Q: A phenylalanine on a loop marks this site on the target, a retropepsin-like aspartic protease from Chryseobacterium.

The target sequence is: MKLKYLFVLLFFSIFTDAQNSFELEDTEKTVIPFKLIANLIFVPVNINGADLTFMLDTGVAETSIFSLENQELTLPNVEKIKFSGLGGTASIDGFRSDNNVARIGKNFINRSATLYIITEQDFNISSHVGIPVNGIIGYHFFKNHPIVIDYYNRKITVYHHEDIFRKKLKGLKRLTSQLKKTNLICLPMWK

The starting minibinder is: DIIMSASQINLLLFLARIRIEDVEEEIAAAKAEGSEEGKKEIKKAEKQLPRLYKLQAKLEEMANN

Predicted starting complex, target first:
Amino acid sequence: MKLKYLFVLLFFSIFTDAQNSFELEDTEKTVIPFKLIANLIFVPVNINGADLTFMLDTGVAETSIFSLENQELTLPNVEKIKFSGLGGTASIDGFRSDNNVARIGKNFINRSATLYIITEQDFNISSHVGIPVNGIIGYHFFKNHPIVIDYYNRKITVYHHEDIFRKKLKGLKRLTSQLKKTNLICLPMWK
Amino acid sequence: DIIMSASQINLLLFLARIRIEDVEEEIAAAKAEGSEEGKKEIKKAEKQLPRLYKLQAKLEEMANN
């Protein structure tokens, strides 16, 4: 009886740590092309089979959808929620959806993604940018993986392991005077 | 309820301000042009803009905590 409960607790802890996380599958690195428009980064993301476009922001954790832009999207496990600040009474209505499959390219997959849907239509910047923009993707995109953002070549490189990233970074340091113009942003693996 | 971080609120505020600036620029350009197409755009934008200002104020309240 007691050993049975101990096994369940350990099993739950392991699965909780892996939940809602992008993982590199079957590769040590992947390259993700992006569009740079008005100094904003736009990344293609497939969610549950729908091809969407997200603005990348490294300052937020969660992935939020503002508009489907004529896309059809099926969302599982939908729950109505309110988004509040740290104080006061102001809030924004929306939804939470759990257990989505989010895919960036072939190998970078979150098989249990949590998505937030913000029903406020006034966040839609598609007309400003000149392309359909469905939402914002946050740092869960990079969680547990070091990345390099190359603004000149408009690509993000995601590394599976910090040792591979450190070897690449040492090579970049040898070319530092040549790379001052590249506007590279390196984010740590640790969070 | 989900409590948004300051970073999340500031990002939404940034998006709302982009929308406001775009609508205000559309109005200014349409007034300078003076066309019948511009008059329709001004009328549409004048309905949108109060809603955007209200959203901005709401987000500013949420961010000041």

How does it sit?

A: Structures and binding effects here are all a prediction model's presumably reasonable guesses, not measurements. The binder's two helices flank that phenylalanine, target F123, while its opening loop runs along target K82 to S84. Each variant changes the binder and is compared with the working design, the best so far.

Q: Are D22S and L55F likely to harm binding?

A: Yes, likely harmful. S22 lacks the aspartate's hydrogen bond to target H128. The bulkier F55 adds contact with target I92 and Q121, but binder R51 loses its salt bridge to target D122. Either change could be responsible.

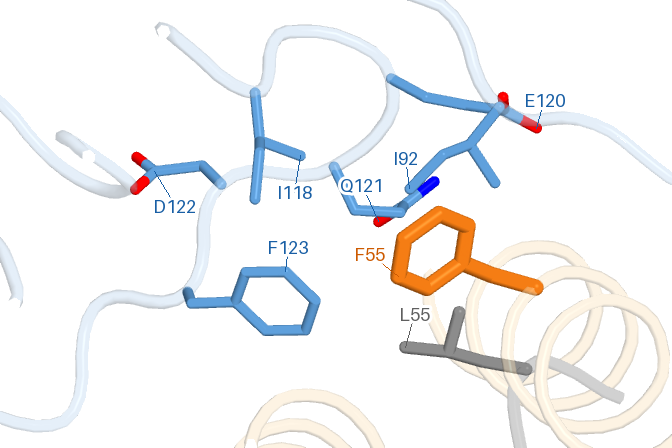
L55F near target I92, E120 and F123, with the old side chain gray, the new one orange and target residues blue. These views use one predicted model apiece and draw its polar contacts as dashes; only those that persist from model to model count as bonds in the text.

Q: Do L12I and L52F give better affinity than the starting design?

A: No, predicted affinity is poorer. I12 keeps target I118 but lets go of F123, while F52 shifts from target D122 to Q121 and F123. The R51 salt bridge disappears again, suggesting that extra ring contact may not repay it.

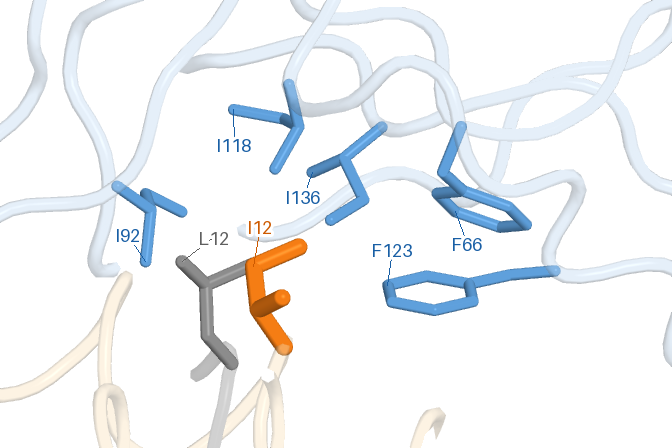
L12I beside target I118 and F123.

Q: Are R51I and N65Q deleterious?

A: Yes, deleterious in the prediction. I51 rests against target Q121 and has no charge to pair with D122. Q65 leaves target L86 and hydrogen-bonds to G87, G88 and T89, apparently without compensating.

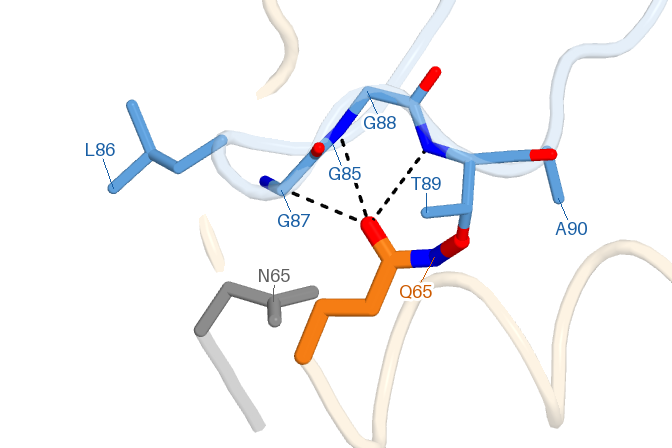
N65Q beside target L86 to T89.

Q: In the model, do D22W, K58R and L59I tighten or loosen the complex?

A: They loosen it. W22 lies against target H128 and V129 but loses the hydrogen bond to H128. R58 still bonds to the target S91 backbone, and I59 still meets F123. Binder L12 and L15 lose target I118 and F66 respectively, so poorer hydrophobic packing may contribute.

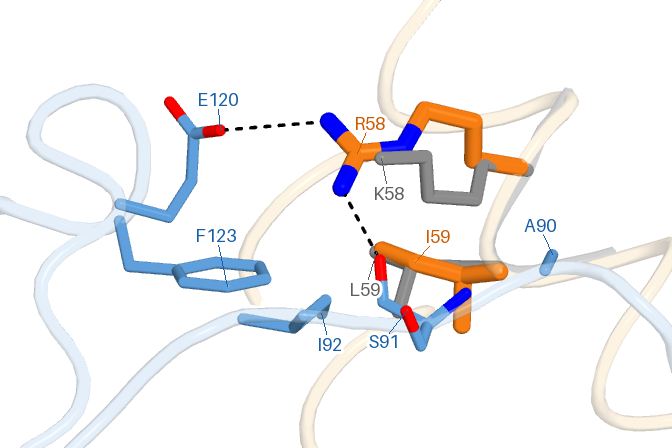
K58R and L59I near target S91 and F123.

Q: Are L52T, L55E and M62Q likely to hurt?

A: Yes, likely very harmful, and the binder can no longer be placed reliably. The original side chains cover target D122, E120, F123, A90 and I92. Polar replacements probably weaken this greasy face, and E55 could be repelled by the acidic residues.

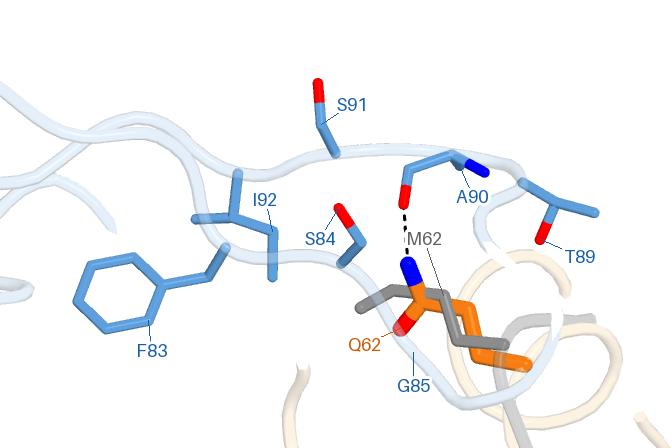
M62Q near target S84, A90 and I92.

Q: Do D1L and I2V improve affinity?

A: No, predicted affinity is far poorer, with no trustworthy arrangement. D1 only grazes target K82 and S84, whereas I2 touches target I81, F83 and Y116 and pairs with the backbone of K82 and S84. Those contacts do not explain so large a drop.

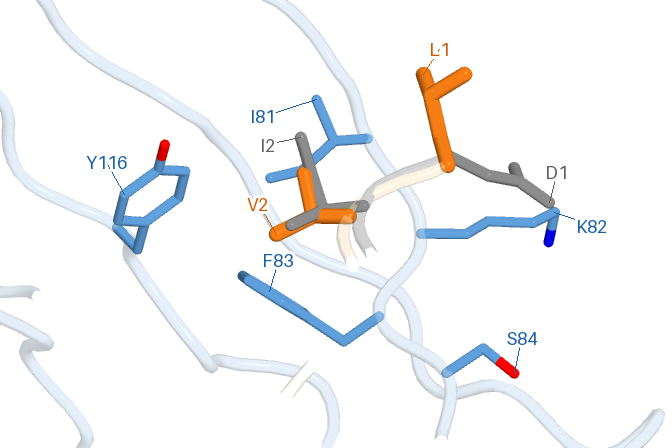
I2V and D1L beside target I81 to S84 and Y116.

Q: Are I3V, L55T and L59Q deleterious?

A: Yes, strongly so in the model, which leaves the binder's position uncertain. I3 originally touches target L86, and both leucines touch target F123. Surrounding that ring with polar groups is a plausible cause.

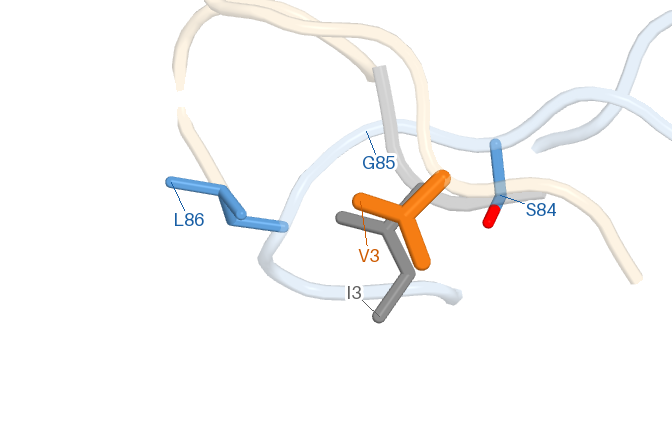
I3V near target S84, G85 and L86.

Q: Do R51I and N65D tighten or loosen the modelled complex?

A: They loosen it. D65 hydrogen-bonds to target G88 and T89, but I51 again gives up the salt bridge to target D122. Losing with both replacements at position 65 casts suspicion on R51I.

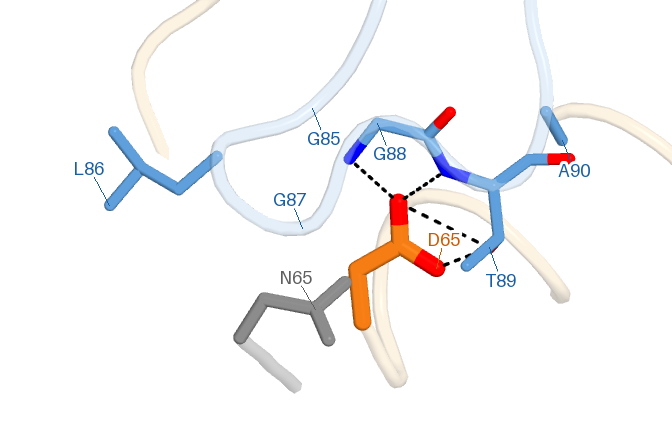
N65D near target G87, G88 and T89.

Q: Are I9Q and K58R likely to be harmful?

A: Yes, likely harmful, and the binding geometry becomes doubtful. I9 merely brushes target G85, and K58 bonds to the target S91 backbone, as arginine does in an earlier variant. The contacts offer no clear explanation.

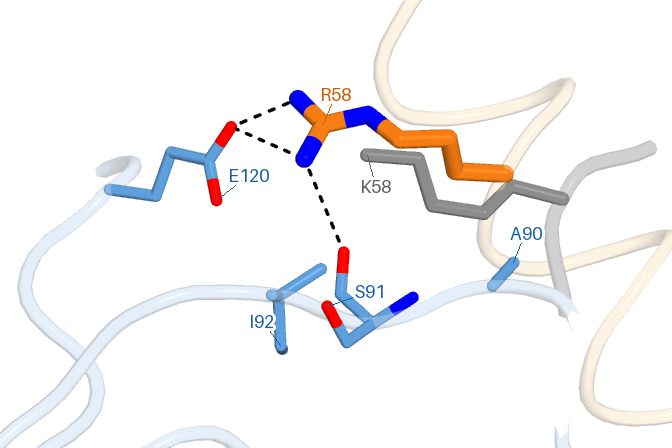
K58R near target S91, I92 and E120.

Q: Do D1S and S7G bring better affinity?

A: No, poorer affinity is expected. S1, like D1, hardly engages target K82. G7 drops the serine's hydrogen bond to the target G59 backbone, and binder L11 and F14 lose target V60 and L40 respectively. The cost cannot be assigned to either change.

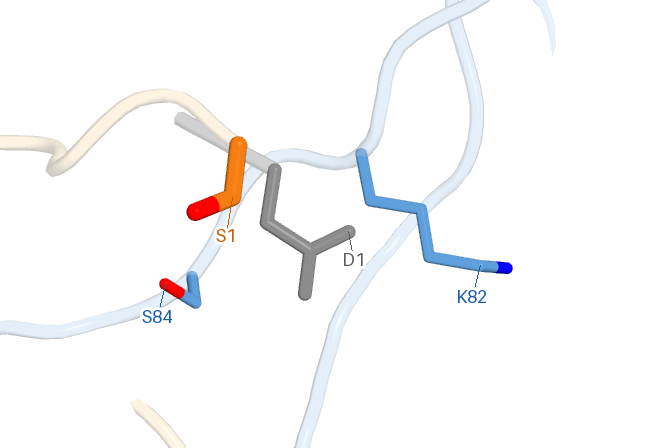
D1S beside target K82 and S84.

Q: Are D1E and L55I deleterious?

A: Yes, predicted to be deleterious. The longer E1 gains a hydrogen bond to target S84. I55 keeps target F123 but trades E120 for Q121, and binder M62 loses target I92. Leucine's shape may suit position 55 better.

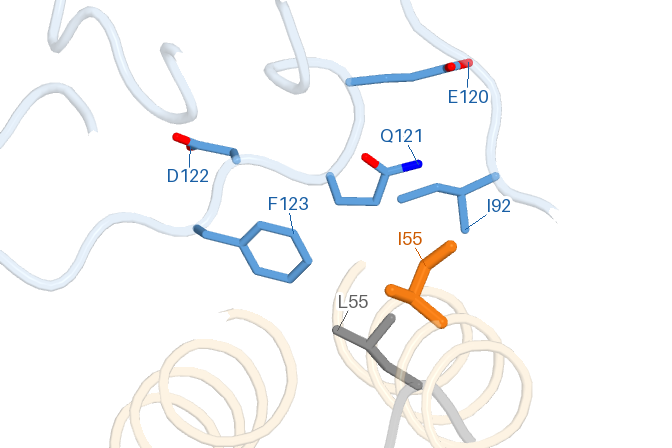
L55I near target E120, Q121 and F123.

Q: Do L12M and F14Y tighten or loosen the computed complex?

A: They loosen it. M12 preserves contact with target I118 and F123, but Y14 loses the phenylalanine's hold on target L40, perhaps because a hydroxyl suits that nonpolar spot poorly. The R51 salt bridge also goes.

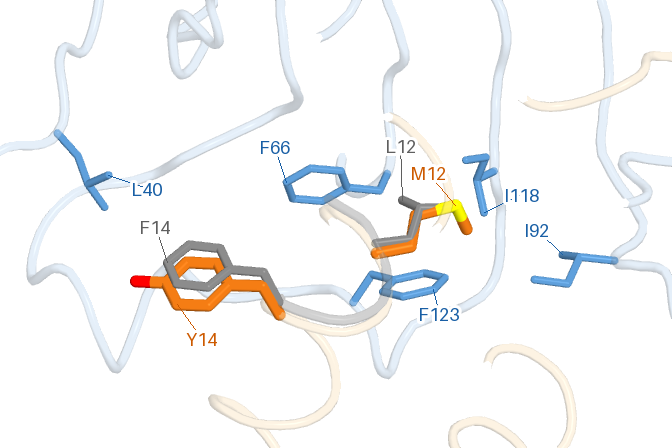
L12M and F14Y near target L40, I118 and F123.

Q: Are I3V and Q8L likely to harm binding?

A: No, likely beneficial, and this becomes the working design. V3 still meets target L86. L8 lies against target E62, whereas Q8 touches V60, and binder S5 gains hydrogen bonds to target A61 and E62. Binder L11 shifts from target D57, V60 and I136 to M55 and F66. A nonpolar residue at position 8 may seat the helix better, though it is not tested alone.

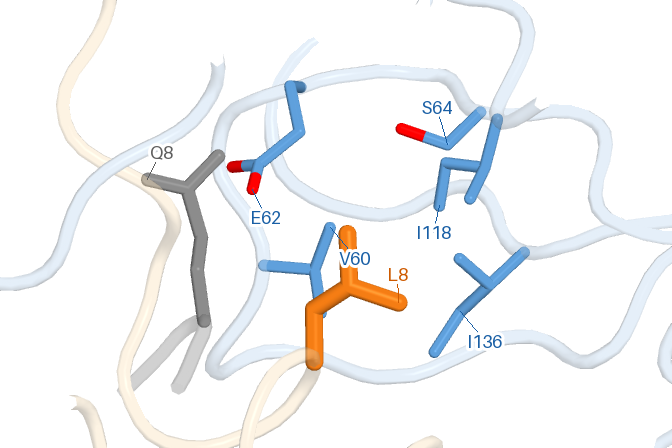
Q8L near target V60, E62 and S64.

Q: Do L11M, L12I and N65R give better affinity than this working design?

A: No, predicted affinity falls, so they are dropped. M11 keeps target M55 and gains I136, but both it and I12 lose target F66. R65 touches target G87 without the asparagine's backbone hydrogen bond. Uncovering F66 may be part of the cost.

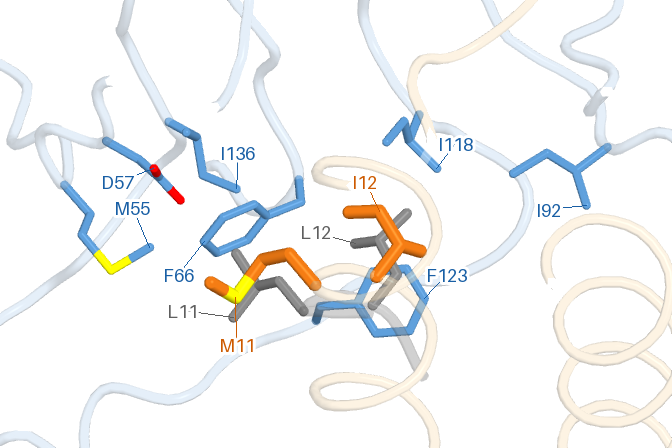
L12I and L11M near target M55, F66 and I136.

Q: Are I2T and L11V deleterious?

A: No, they are advantageous in the model, and both are kept. T2 gives up target F83 and Y116 but retains the backbone pairing with K82 and S84. The smaller V11 leaves target M55 and F66 for D57, V60 and I136, while binder S7 regains its bond to target G59. Valine may let the helix settle closer there, and F66 contact from position 11 seems dispensable.

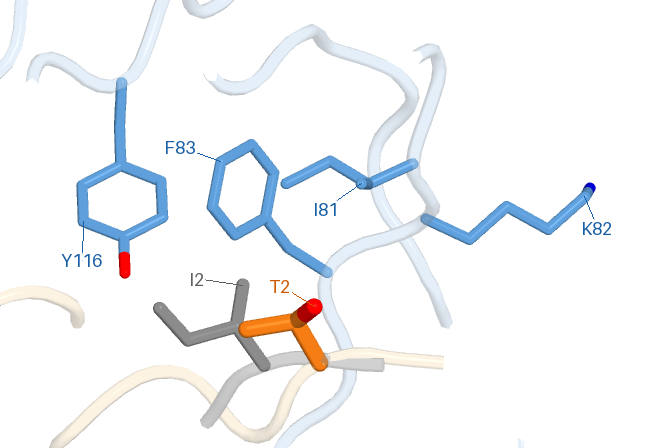
I2T beside target K82, F83 and Y116.

Q: In the model, do S7G, R19N and N65Q tighten or loosen the complex?

A: They tighten it, and all three carry forward. R19 by now only skims the target, whereas the shorter N19 hydrogen-bonds to the backbone of target D122 and N124. G7 loses the bond to target G59, and position 65 has no stable contact before or after. R19N is the likeliest contributor, since the other changes also appear in losing variants.

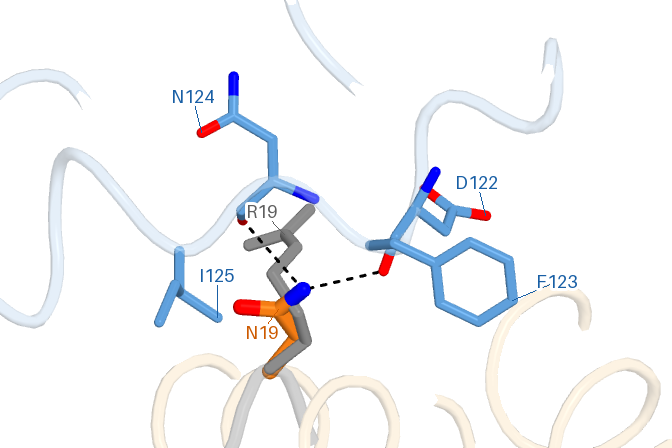
R19N beside target D122 to I125.

Q: Which design is best overall?

A: This last one, carrying I2T, I3V, S7G, Q8L, L11V, R19N and N65Q. Its predicted binding is far better than the start's, and its interface is modelled with confidence.

Its sequence is: DTVMSAGLINVLLFLARINIEDVEEEIAAAKAEGSEEGKKEIKKAEKQLPRLYKLQAKLEEMANQ

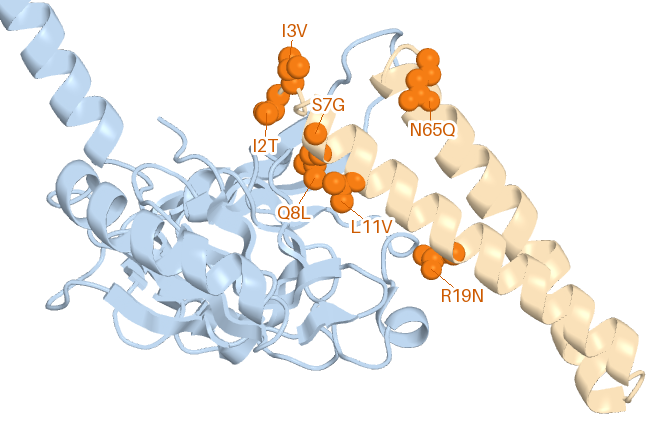
The final complex, with the target pale blue, the binder pale orange and side chains differing from the start as orange spheres.

Q: What does this target want from a binder?

A: The predictions favor a hydrophobic collar around target F123, made by binder L12, L15, L55 and L59. Binder L8 and a compact V11 cover target V60, F14 meets target L40, and M62 covers target A90 and I92. Positions 2 and 4 pair with the target backbone at K82 and S84, and threonine can serve at position 2.

At the edges, they favor short polar side chains, with binder N19 bonding to the target backbone and D22 to target H128, plus a positive R51 opposite target D122.

They disfavor polar replacements on the second helix's hydrophobic face, losing the salt bridge, and relying on extra hydrogen bonds at the binder's ends. Because changes always come in groups, each single-position preference remains an inference.